Client: The target is a pyrrolidone-carboxylate peptidase from the unclassified Microgenomates group, and the binder is a 91-residue minibinder.
Target sequence: MDAPLIAAFAFARNISHRTLSALSVSTKLILPSRPRPKDVEQLLIKLQVLQPQFILGLGQYSRRDKDKLRIETQCSSPEKVDYKIDSFLSPSTNAKFAKGIGNSSCNRVCFEIIKAVKIGLFNSQFTFVHIPKTFDPAAAACEIEKMVVNA
Starting binder sequence: QRPLSEAEIDDHLRELEAAARARMAASGAGAARVAKFEKKLPKMLAQLRAALLAGEGDDVEFDWDDDDDDLNEFLQNVVDDFFWQSPFPDR

This is the structural model for those sequences.
Amino acid sequence: MDAPLIAAFAFARNISHRTLSALSVSTKLILPSRPRPKDVEQLLIKLQVLQPQFILGLGQYSRRDKDKLRIETQCSSPEKVDYKIDSFLSPSTNAKFAKGIGNSSCNRVCFEIIKAVKIGLFNSQFTFVHIPKTFDPAAAACEIEKMVVNA
Amino acid sequence: QRPLSEAEIDDHLRELEAAARARMAASGAGAARVAKFEKKLPKMLAQLRAALLAGEGDDVEFDWDDDDDDLNEFLQNVVDDFFWQSPFPDR
């Protein structure tokens, strides 16, 4: 049985990059930790060429007092209009749904992907997972892979 | 990787510092939070300057000296928004 085509991306030099390195997915893409519009444009072009069934975004969650992976359910446009992220992952023992992306870079990338799906650049399902910076990256990858199996 | 001159780096850091101060003033923060911000801002700028001189500014992870998550996220977002505007040359 063929595994679904998953394209995953992360941000350089933080917990999300280390988690991505441990994942077993078809394609791994790296953004700078502070992406510029050109970096996101290049990500969208690569995704358009790949036409993945699933896009998995990983970001570092900056707050220290959290111990679960965060499946983000909402991002905002530059005009502060909220958009739902209809995740293909479901919560687990070590992962929960979360509202509101506080990090500007992660929020922008999520919005650009949702916009790209809306205008038909690719027809992928999209999930974004925020990873607490103190979470073990191998454990995070393992938890994410368990959630992917259940999808 | 494109090298920035020291003068270009310092010009950009002055712009970023001004943007950070403007956003802190607009936030309505009390004196204690402003004082903490004033201590953290130069340390953040020094770390960013070192990273920019090394050609690694896009990827700097700041070493915050406390666990004030709200203020650290505020500062992180100021920097992220500044990079989004593309004030630095392409790498």
How does the starting design sit?

Consultant: The binder's third helix and the loops on either side of it cover a target surface rich in arginine. Binder Glu56, Asp58, Asp70, Glu73 and Asp80 form salt bridges there, while binder Trp84 lies against target Pro35, Arg36, Pro37, Val40 and Arg108. Structures and binding effects alike are computed, the latter from a structure prediction model's scoring of the interface; nothing is measured. Each round modifies the parent sequence, the best so far, and its changes are kept only where I say the parent is replaced.

Client: The first round is p.Glu73Trp/p.Ser86Asp. What do the old residues do?

Consultant: On helix 3, Glu73 forms a salt bridge with target Arg63 and packs against Gly102. Ser86, in the loop after it, only grazes Arg36 and Pro37. With both changes the design is a much poorer predicted binder. Trp73 rests on target Gly102 and Asn103, and Asp86 gains a salt bridge with Arg36. The likely cost is the lost charge pairing with Arg63, which an uncharged ring cannot replace.

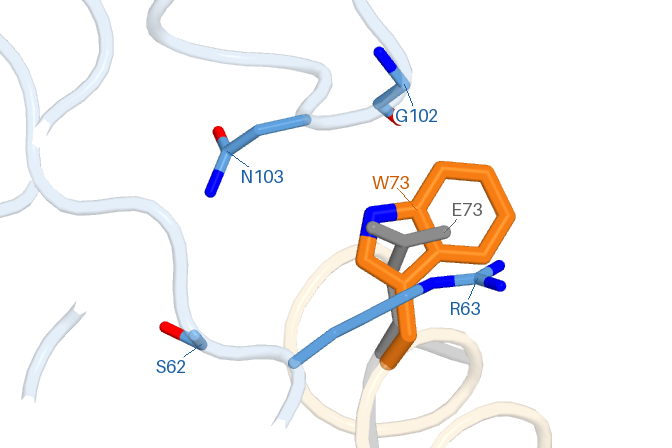
Close-up of p.Glu73Trp with target Ser62, Arg63, Gly102 and Asn103; the old side chain is gray, the new one orange and the target blue. In every panel, a dashed line is a polar contact in that particular model; a bond that most other predictions lack is treated as absent in the text.

Client: What about p.Asp58Ala/p.Val79Gln?

Consultant: Asp58, in the loop before helix 3, bonds through its backbone to target Ser33 and Arg34, and its side chain pairs with Arg36. Val79, on the helix, packs on Arg34. The modelled interface deteriorates. Ala58 keeps backbone hydrogen bonds but has no charge for Arg36, and Gln79 hydrogen-bonds to Arg34. Losing the acid at 58 may matter, though the two changes are not separated.

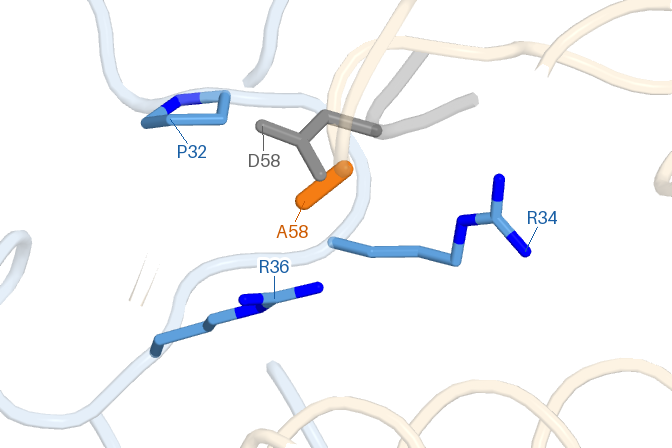
Close-up of p.Asp58Ala with target Pro32, Arg34 and Arg36.

Client: Next, p.Asp70Glu/p.Glu73Ser/p.Asp80Ile, all on helix 3.

Consultant: Asp70 and Glu73 both pair with target Arg63, and Asp80 pairs with Arg34 and hydrogen-bonds to Ser105. Predicted binding is greatly reduced. The model finds no trustworthy placement, so new contacts cannot be read. Two acids facing arginines are gone, which plausibly weakens the attraction, but no single change can be blamed.

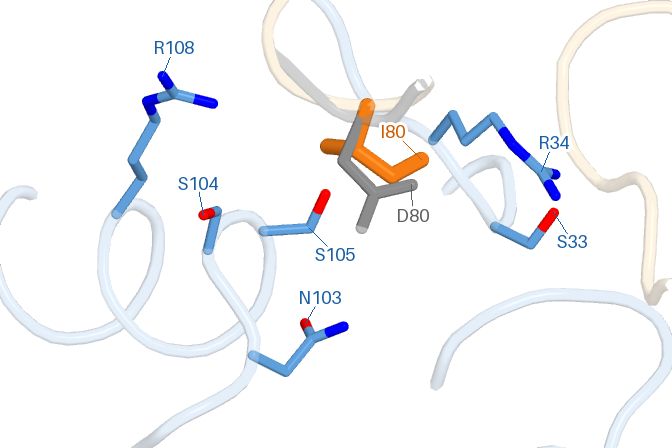
Close-up of p.Asp80Ile, the variant laid onto the earlier design's pose, with target Ser33, Arg34, Asn103, Ser104, Ser105 and Arg108.

Client: And p.Asp69Glu/p.Asp70Tyr/p.Phe88Glu?

Consultant: At the start of helix 3, Asp69 packs on target Arg63 and its side chain hydrogen-bonds to the backbone of Arg64, while Asp70 pairs with Arg63. Phe88, in the tail loop, reaches Arg36 through its backbone. This is a poorer predicted binder. Glu69 repeats the old contacts, but Tyr70 and Glu88 hold nothing steadily. Tyrosine's lack of charge near Arg63 is one plausible reason; the lost tail contact may be another.

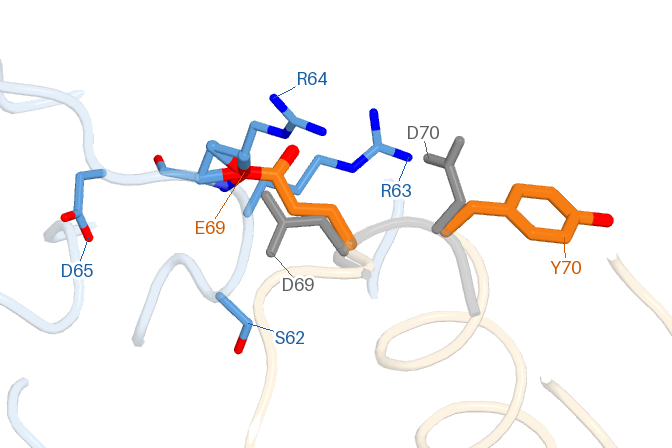
Close-up of p.Asp69Glu/p.Asp70Tyr with target Ser62, Arg63, Arg64 and Asp65.

Client: Then p.Glu56Asp/p.Asn77Phe.

Consultant: Glu56, in the loop before helix 3, pairs with target Arg13. Asn77, mid-helix, uses its side chain to hydrogen-bond to the backbone of Gly102 and Ser104, and packs on Asn103 and Ser104. The modelled interface deteriorates sharply. Asp56 keeps its salt bridge, whereas Phe77 merely packs on Ser104, and neighbouring Asp80 and Asp81 lose hydrogen bonds to serines. Suspicion falls on Phe77, which is bulky and cannot make the amide's hydrogen bonds.

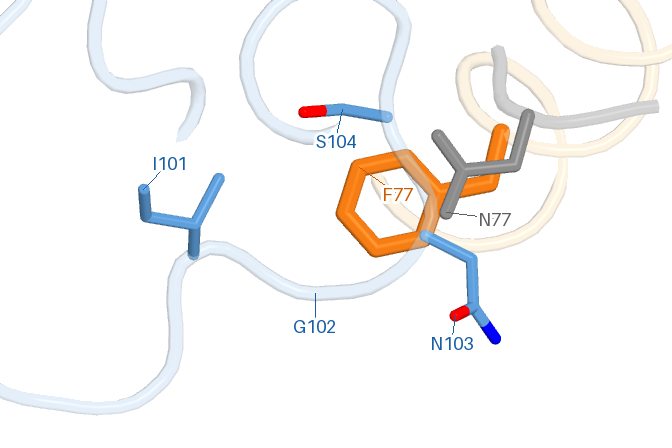
Close-up of p.Asn77Phe with target Ile101, Gly102, Asn103 and Ser104.

Client: How about p.Asp58Pro/p.Phe83Arg/p.Trp84His?

Consultant: Asp58 has the backbone bonds and Arg36 salt bridge described earlier. Near the end of helix 3, Phe83 packs on target Arg34, and Trp84 covers the Pro35 to Pro37 stretch, Val40 and Arg108. Predicted binding is much reduced, again with no reliable placement to inspect. The set swaps an acid for proline, puts a positive charge near arginines and shrinks a large aromatic surface; any of these could hurt.

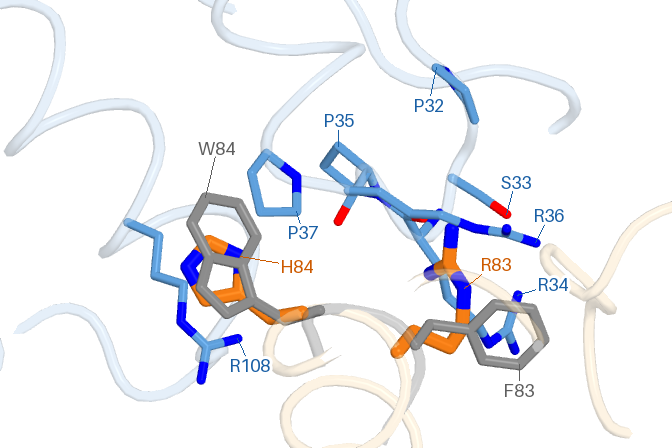
Close-up of p.Phe83Arg/p.Trp84His, the variant laid onto the earlier design's pose, with target Pro32 to Pro37 and Arg108.

Client: And p.Lys39Arg/p.Asp69Pro/p.Phe88Leu?

Consultant: Lys39, on helix 2, has no steady target contact. Asp69 touches Arg63 and Arg64, and Phe88 bonds to Arg36 through its backbone. Predicted binding is essentially unchanged. Pro69 still packs on Arg63 without the old hydrogen bond, Leu88 keeps its backbone bond, and Asp58 and Asp59 gain salt bridges with target Arg34 and Arg13. Those new charge pairs may offset what is lost.

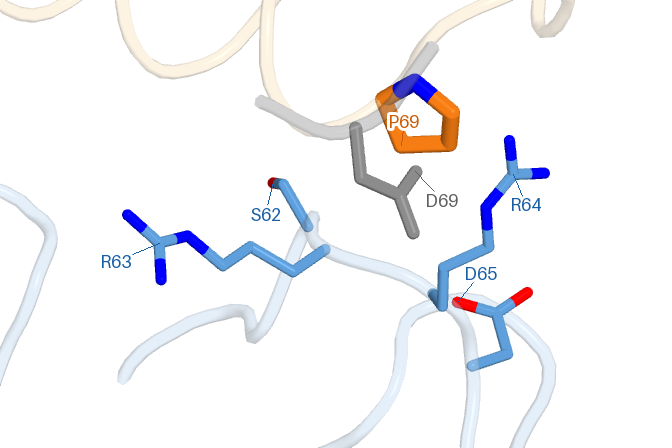
Close-up of p.Asp69Pro with target Ser62, Arg63, Arg64 and Asp65.

Client: Next, p.Glu56Asp/p.Asp66Glu.

Consultant: Glu56 pairs with target Arg13; Asp66, in the same loop, just brushes Arg64. The result is level with the parent sequence. Asp56 preserves its salt bridge, and Glu66 packs on Arg64 and bonds to it through its backbone. Binder Asp67 loses its packing there, however, so contacts are perhaps traded rather than added.

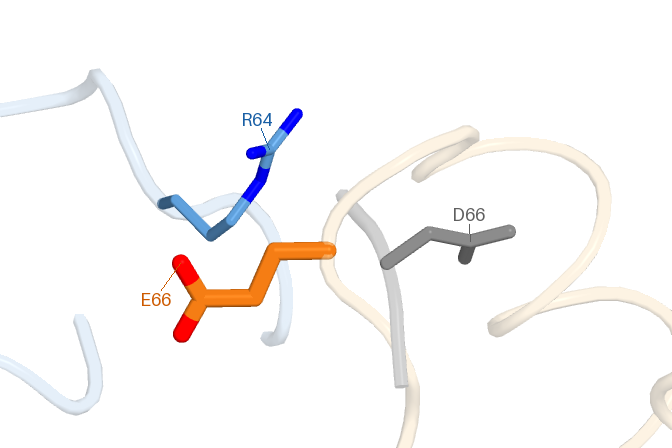
Close-up of p.Asp66Glu with target Arg64.

Client: What does p.Asp66Glu/p.Asp90Glu do?

Consultant: Asp66 has that same slight touch on Arg64, and Asp90, in the tail, pairs with target Lys38. Predicted binding is unchanged to any meaningful degree. Glu66 again engages Arg64, joined by a salt bridge from Asp69, but Glu90 sits near target Asp39, a like charge, instead of pairing with Lys38. Gain and loss may cancel.

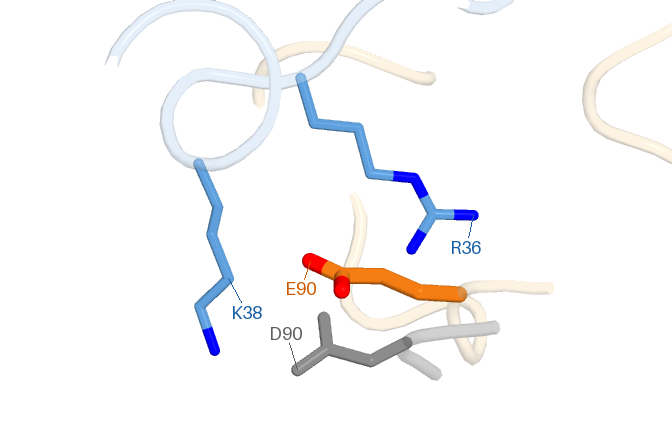
Close-up of p.Asp90Glu with target Arg36 and Lys38.

Client: And p.Asp70Gln/p.Gln76Tyr/p.Asp90Trp?

Consultant: Asp70 pairs with target Arg63 and Asp90 with Lys38, while Gln76, on helix 3, lightly touches Arg34 and Asn103. This is a far poorer predicted binder. Gln70, Tyr76 and Trp90 make only faint contact with Arg63, Arg34 and Arg36 respectively. Two acids opposite basic residues have been neutralised, the likeliest common thread.

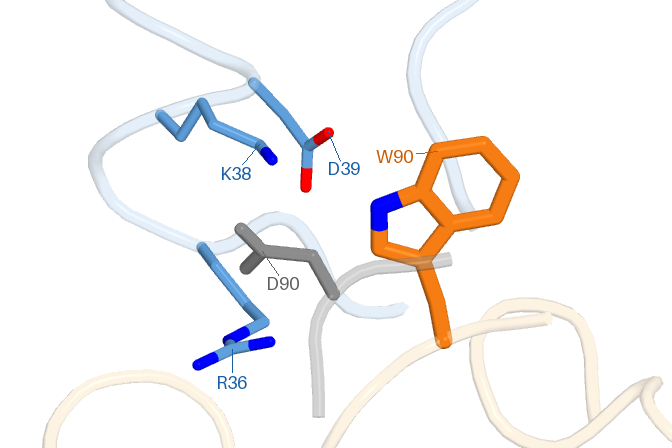
Close-up of p.Asp90Trp, the old binder laid onto the new pose, with target Arg36, Lys38 and Asp39.

Client: Now p.Asp70Glu/p.Phe83Lys.

Consultant: Asp70 pairs with Arg63, and Phe83 packs on Arg34. The modelled interface deteriorates badly, and the placement is too uncertain to give new contacts. Lysine beside target arginines probably adds repulsion. Glutamate keeps the charge at 70, so its share in the loss is unclear.

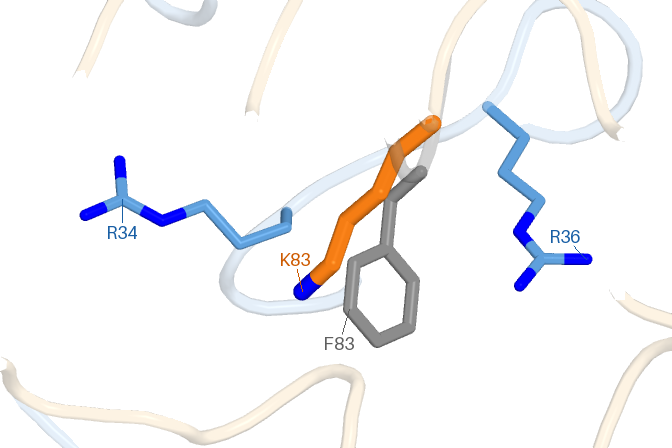
Close-up of p.Phe83Lys with target Arg34 and Arg36.

Client: And p.Asp59Asn/p.Gln76Asp?

Consultant: Asp59, in the loop before helix 3, packs on target Arg13 and its side chain hydrogen-bonds to the backbone of Ser33. Gln76 has only its light touch on Arg34 and Asn103. Predicted binding is improved, so both changes are carried forward in a new parent sequence. Asn59 repeats the old contacts, while Asp76 forms a salt bridge and a backbone hydrogen bond with Arg34. That added charge pair is a reasonable explanation, though the changes are not tested apart.

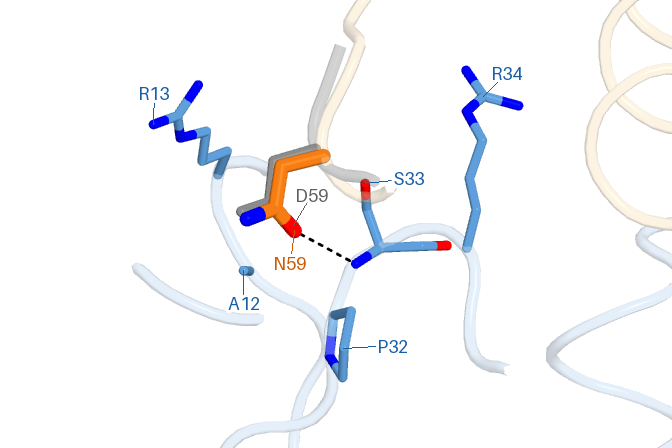
Close-up of p.Asp59Asn with target Ala12, Arg13, Pro32, Ser33 and Arg34.

Client: On that new parent, p.Gly57Ala/p.Glu73Ser?

Consultant: Gly57, in the loop, skims target Arg34; Glu73 pairs with Arg63 and packs on Gly102. It is a poorer predicted binder. Ala57 behaves like the glycine, but Ser73 merely brushes Ser62, and Asp58 loses its packing on Pro32. Once more, an acid facing Arg63 is missing, which probably contributes.

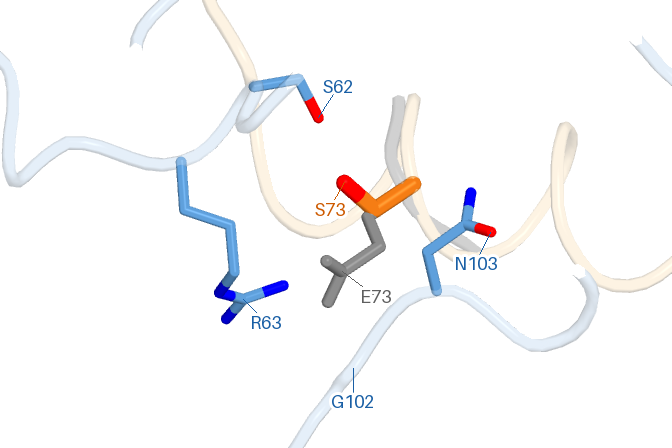
Close-up of p.Glu73Ser with target Ser62, Arg63, Gly102 and Asn103.

Client: Then p.Glu56Asp/p.Phe83Thr/p.Gln85Phe.

Consultant: Glu56 pairs with Arg13, Phe83 packs on Arg34 and Arg36, and Gln85, at the end of helix 3, has no steady contact. Predicted binding stays about where it was. Asp56 keeps its pairing, Thr83 packs on the same two arginines and adds a backbone hydrogen bond to Arg36, and Phe85 grazes Arg108. Position 83 apparently does not need an aromatic ring.

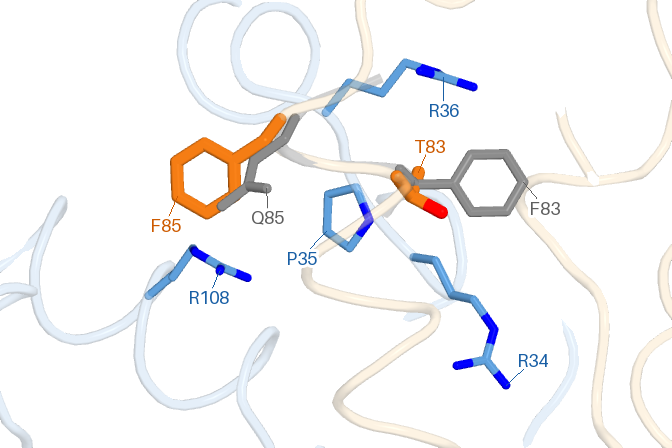
Close-up of p.Phe83Thr/p.Gln85Phe with target Arg34, Pro35, Arg36 and Arg108.

Client: And p.Glu61Gln/p.Asp80Asn/p.Phe83Thr?

Consultant: Glu61, in the loop, lightly touches target Arg13 and Arg34. Asp80 pairs with Arg34 and hydrogen-bonds to Asn103 and Ser105, and Phe83 packs on Arg34 and Arg36. The modelled interface improves, and all three changes join the parent sequence. Gln61 now packs on Arg13 and hydrogen-bonds to Ser33; Asn80 hydrogen-bonds to Arg34 and Ser105; Thr83 packs on Arg34. Asp81 loses its salt bridge with Arg108. Neutral amides can still hydrogen-bond here, which may help, but the gain cannot be assigned to one change.

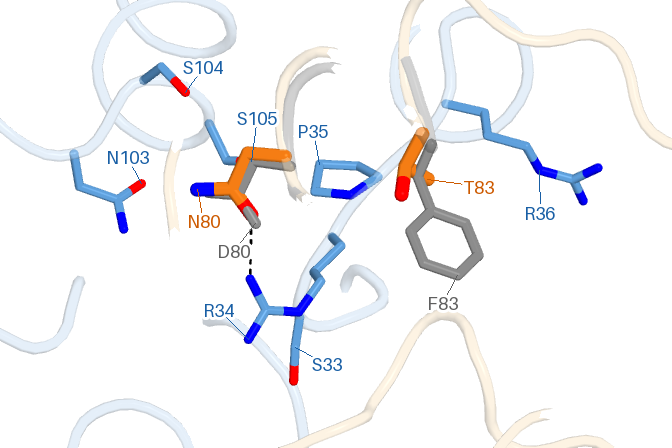
Close-up of p.Asp80Asn/p.Phe83Thr with target Ser33 to Arg36 and Asn103 to Ser105.

Client: With those in place, p.Asp69Pro/p.Phe88Leu?

Consultant: Asp69 packs on Arg63 and hydrogen-bonds to the backbone of Arg64, and Phe88 barely meets Arg36. The outcome is a predicted binder on a par with the parent. Pro69 packs on Arg64 and Leu88 on Arg36, while Asp67 loses Arg64 and Asp58 comes near the like-charged target Asp39. These small shifts plausibly balance.

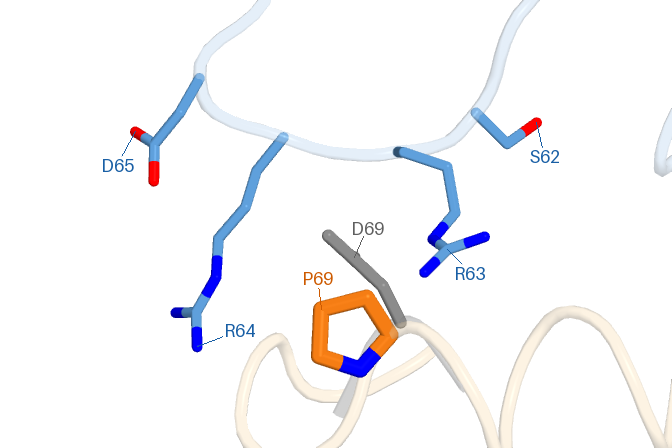
Close-up of p.Asp69Pro with target Ser62, Arg63, Arg64 and Asp65.

Client: And p.Glu56Asp/p.Gln85Phe/p.Asp90Glu?

Consultant: Glu56 pairs with Arg13 and Asp90 with Lys38; Gln85 contacts nothing steadily. Predicted binding is unchanged. Asp56 and Glu90 both retain their salt bridges, and Phe85 only grazes Arg108. Keeping the acidic charge at 56 and 90 probably explains the tolerance.

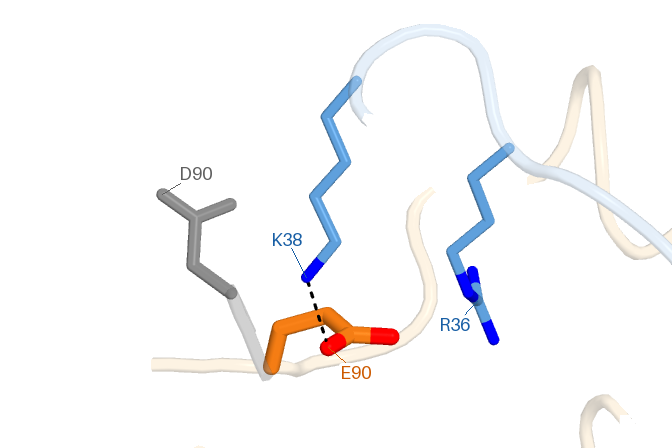
Close-up of p.Asp90Glu with target Arg36 and Lys38.

Client: What of p.Ala32Glu/p.Lys39Arg/p.Asp69Pro?

Consultant: Ala32 and Lys39, on helix 2, have no steady target contact, and Asp69 has its usual hold on Arg63 and Arg64. The modelled interface neither improves nor deteriorates noticeably. Glu32 and Arg39 still touch nothing steadily, and Pro69 packs on Arg64. Changes away from the contact surface would be expected to matter little.

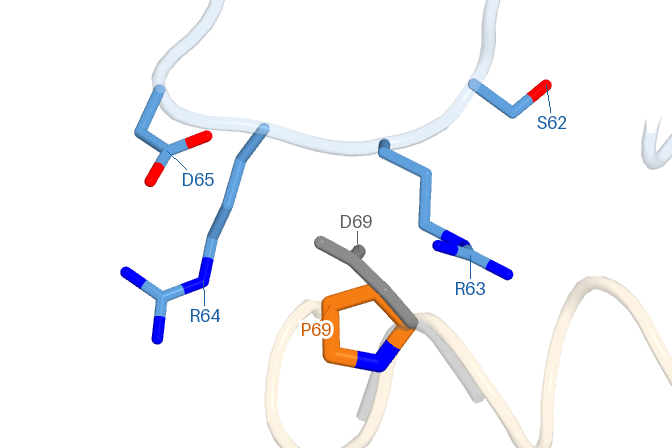
Close-up of p.Asp69Pro with target Ser62, Arg63, Arg64 and Asp65.

Client: Which sequence stands as the best overall?

Consultant: The parent sequence carrying p.Asp59Asn/p.Glu61Gln/p.Gln76Asp/p.Asp80Asn/p.Phe83Thr, a far better predicted binder than the starting design.
Best binder sequence: QRPLSEAEIDDHLRELEAAARARMAASGAGAARVAKFEKKLPKMLAQLRAALLAGEGDNVQFDWDDDDDDLNEFLDNVVNDFTWQSPFPDR

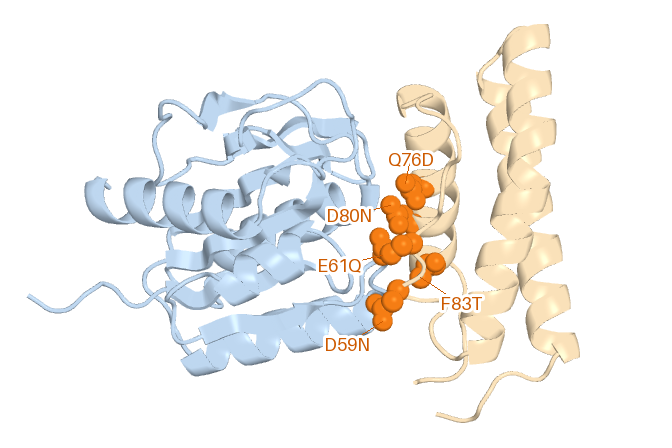
The whole complex, target pale blue and binder pale orange, with the side chains that differ from the start as orange spheres.

Client: What does this target want from a binder?

Consultant: The predictions favor acids placed opposite its basic residues: 56 facing Arg13, 70 and 73 facing Arg63, and 76 facing Arg34. Aspartate serves as well as glutamate at 56, but at 70 every replacement, even glutamate, falls in a poorer round. Asp58 is also best kept, since alanine and proline there both accompany losses.

Position 77 favors a small, polar asparagine over phenylalanine. At 80, asparagine belongs to an improved set and isoleucine to a much poorer one, which hints at a need for hydrogen bonding. Trp84 offers broad aromatic packing; its only replacement, histidine, comes in a poor set. Threonine suits 83, while lysine and arginine there appear only in much poorer rounds.

Positions 69, 88 and 90 are more forgiving: proline at 69, leucine at 88 and glutamate at 90 leave predictions level. What to avoid is removing acids that face arginine, adding positive charge beside the arginines, and forcing bulk in at 77. Most changes are tested in company, so these remain leanings rather than rules.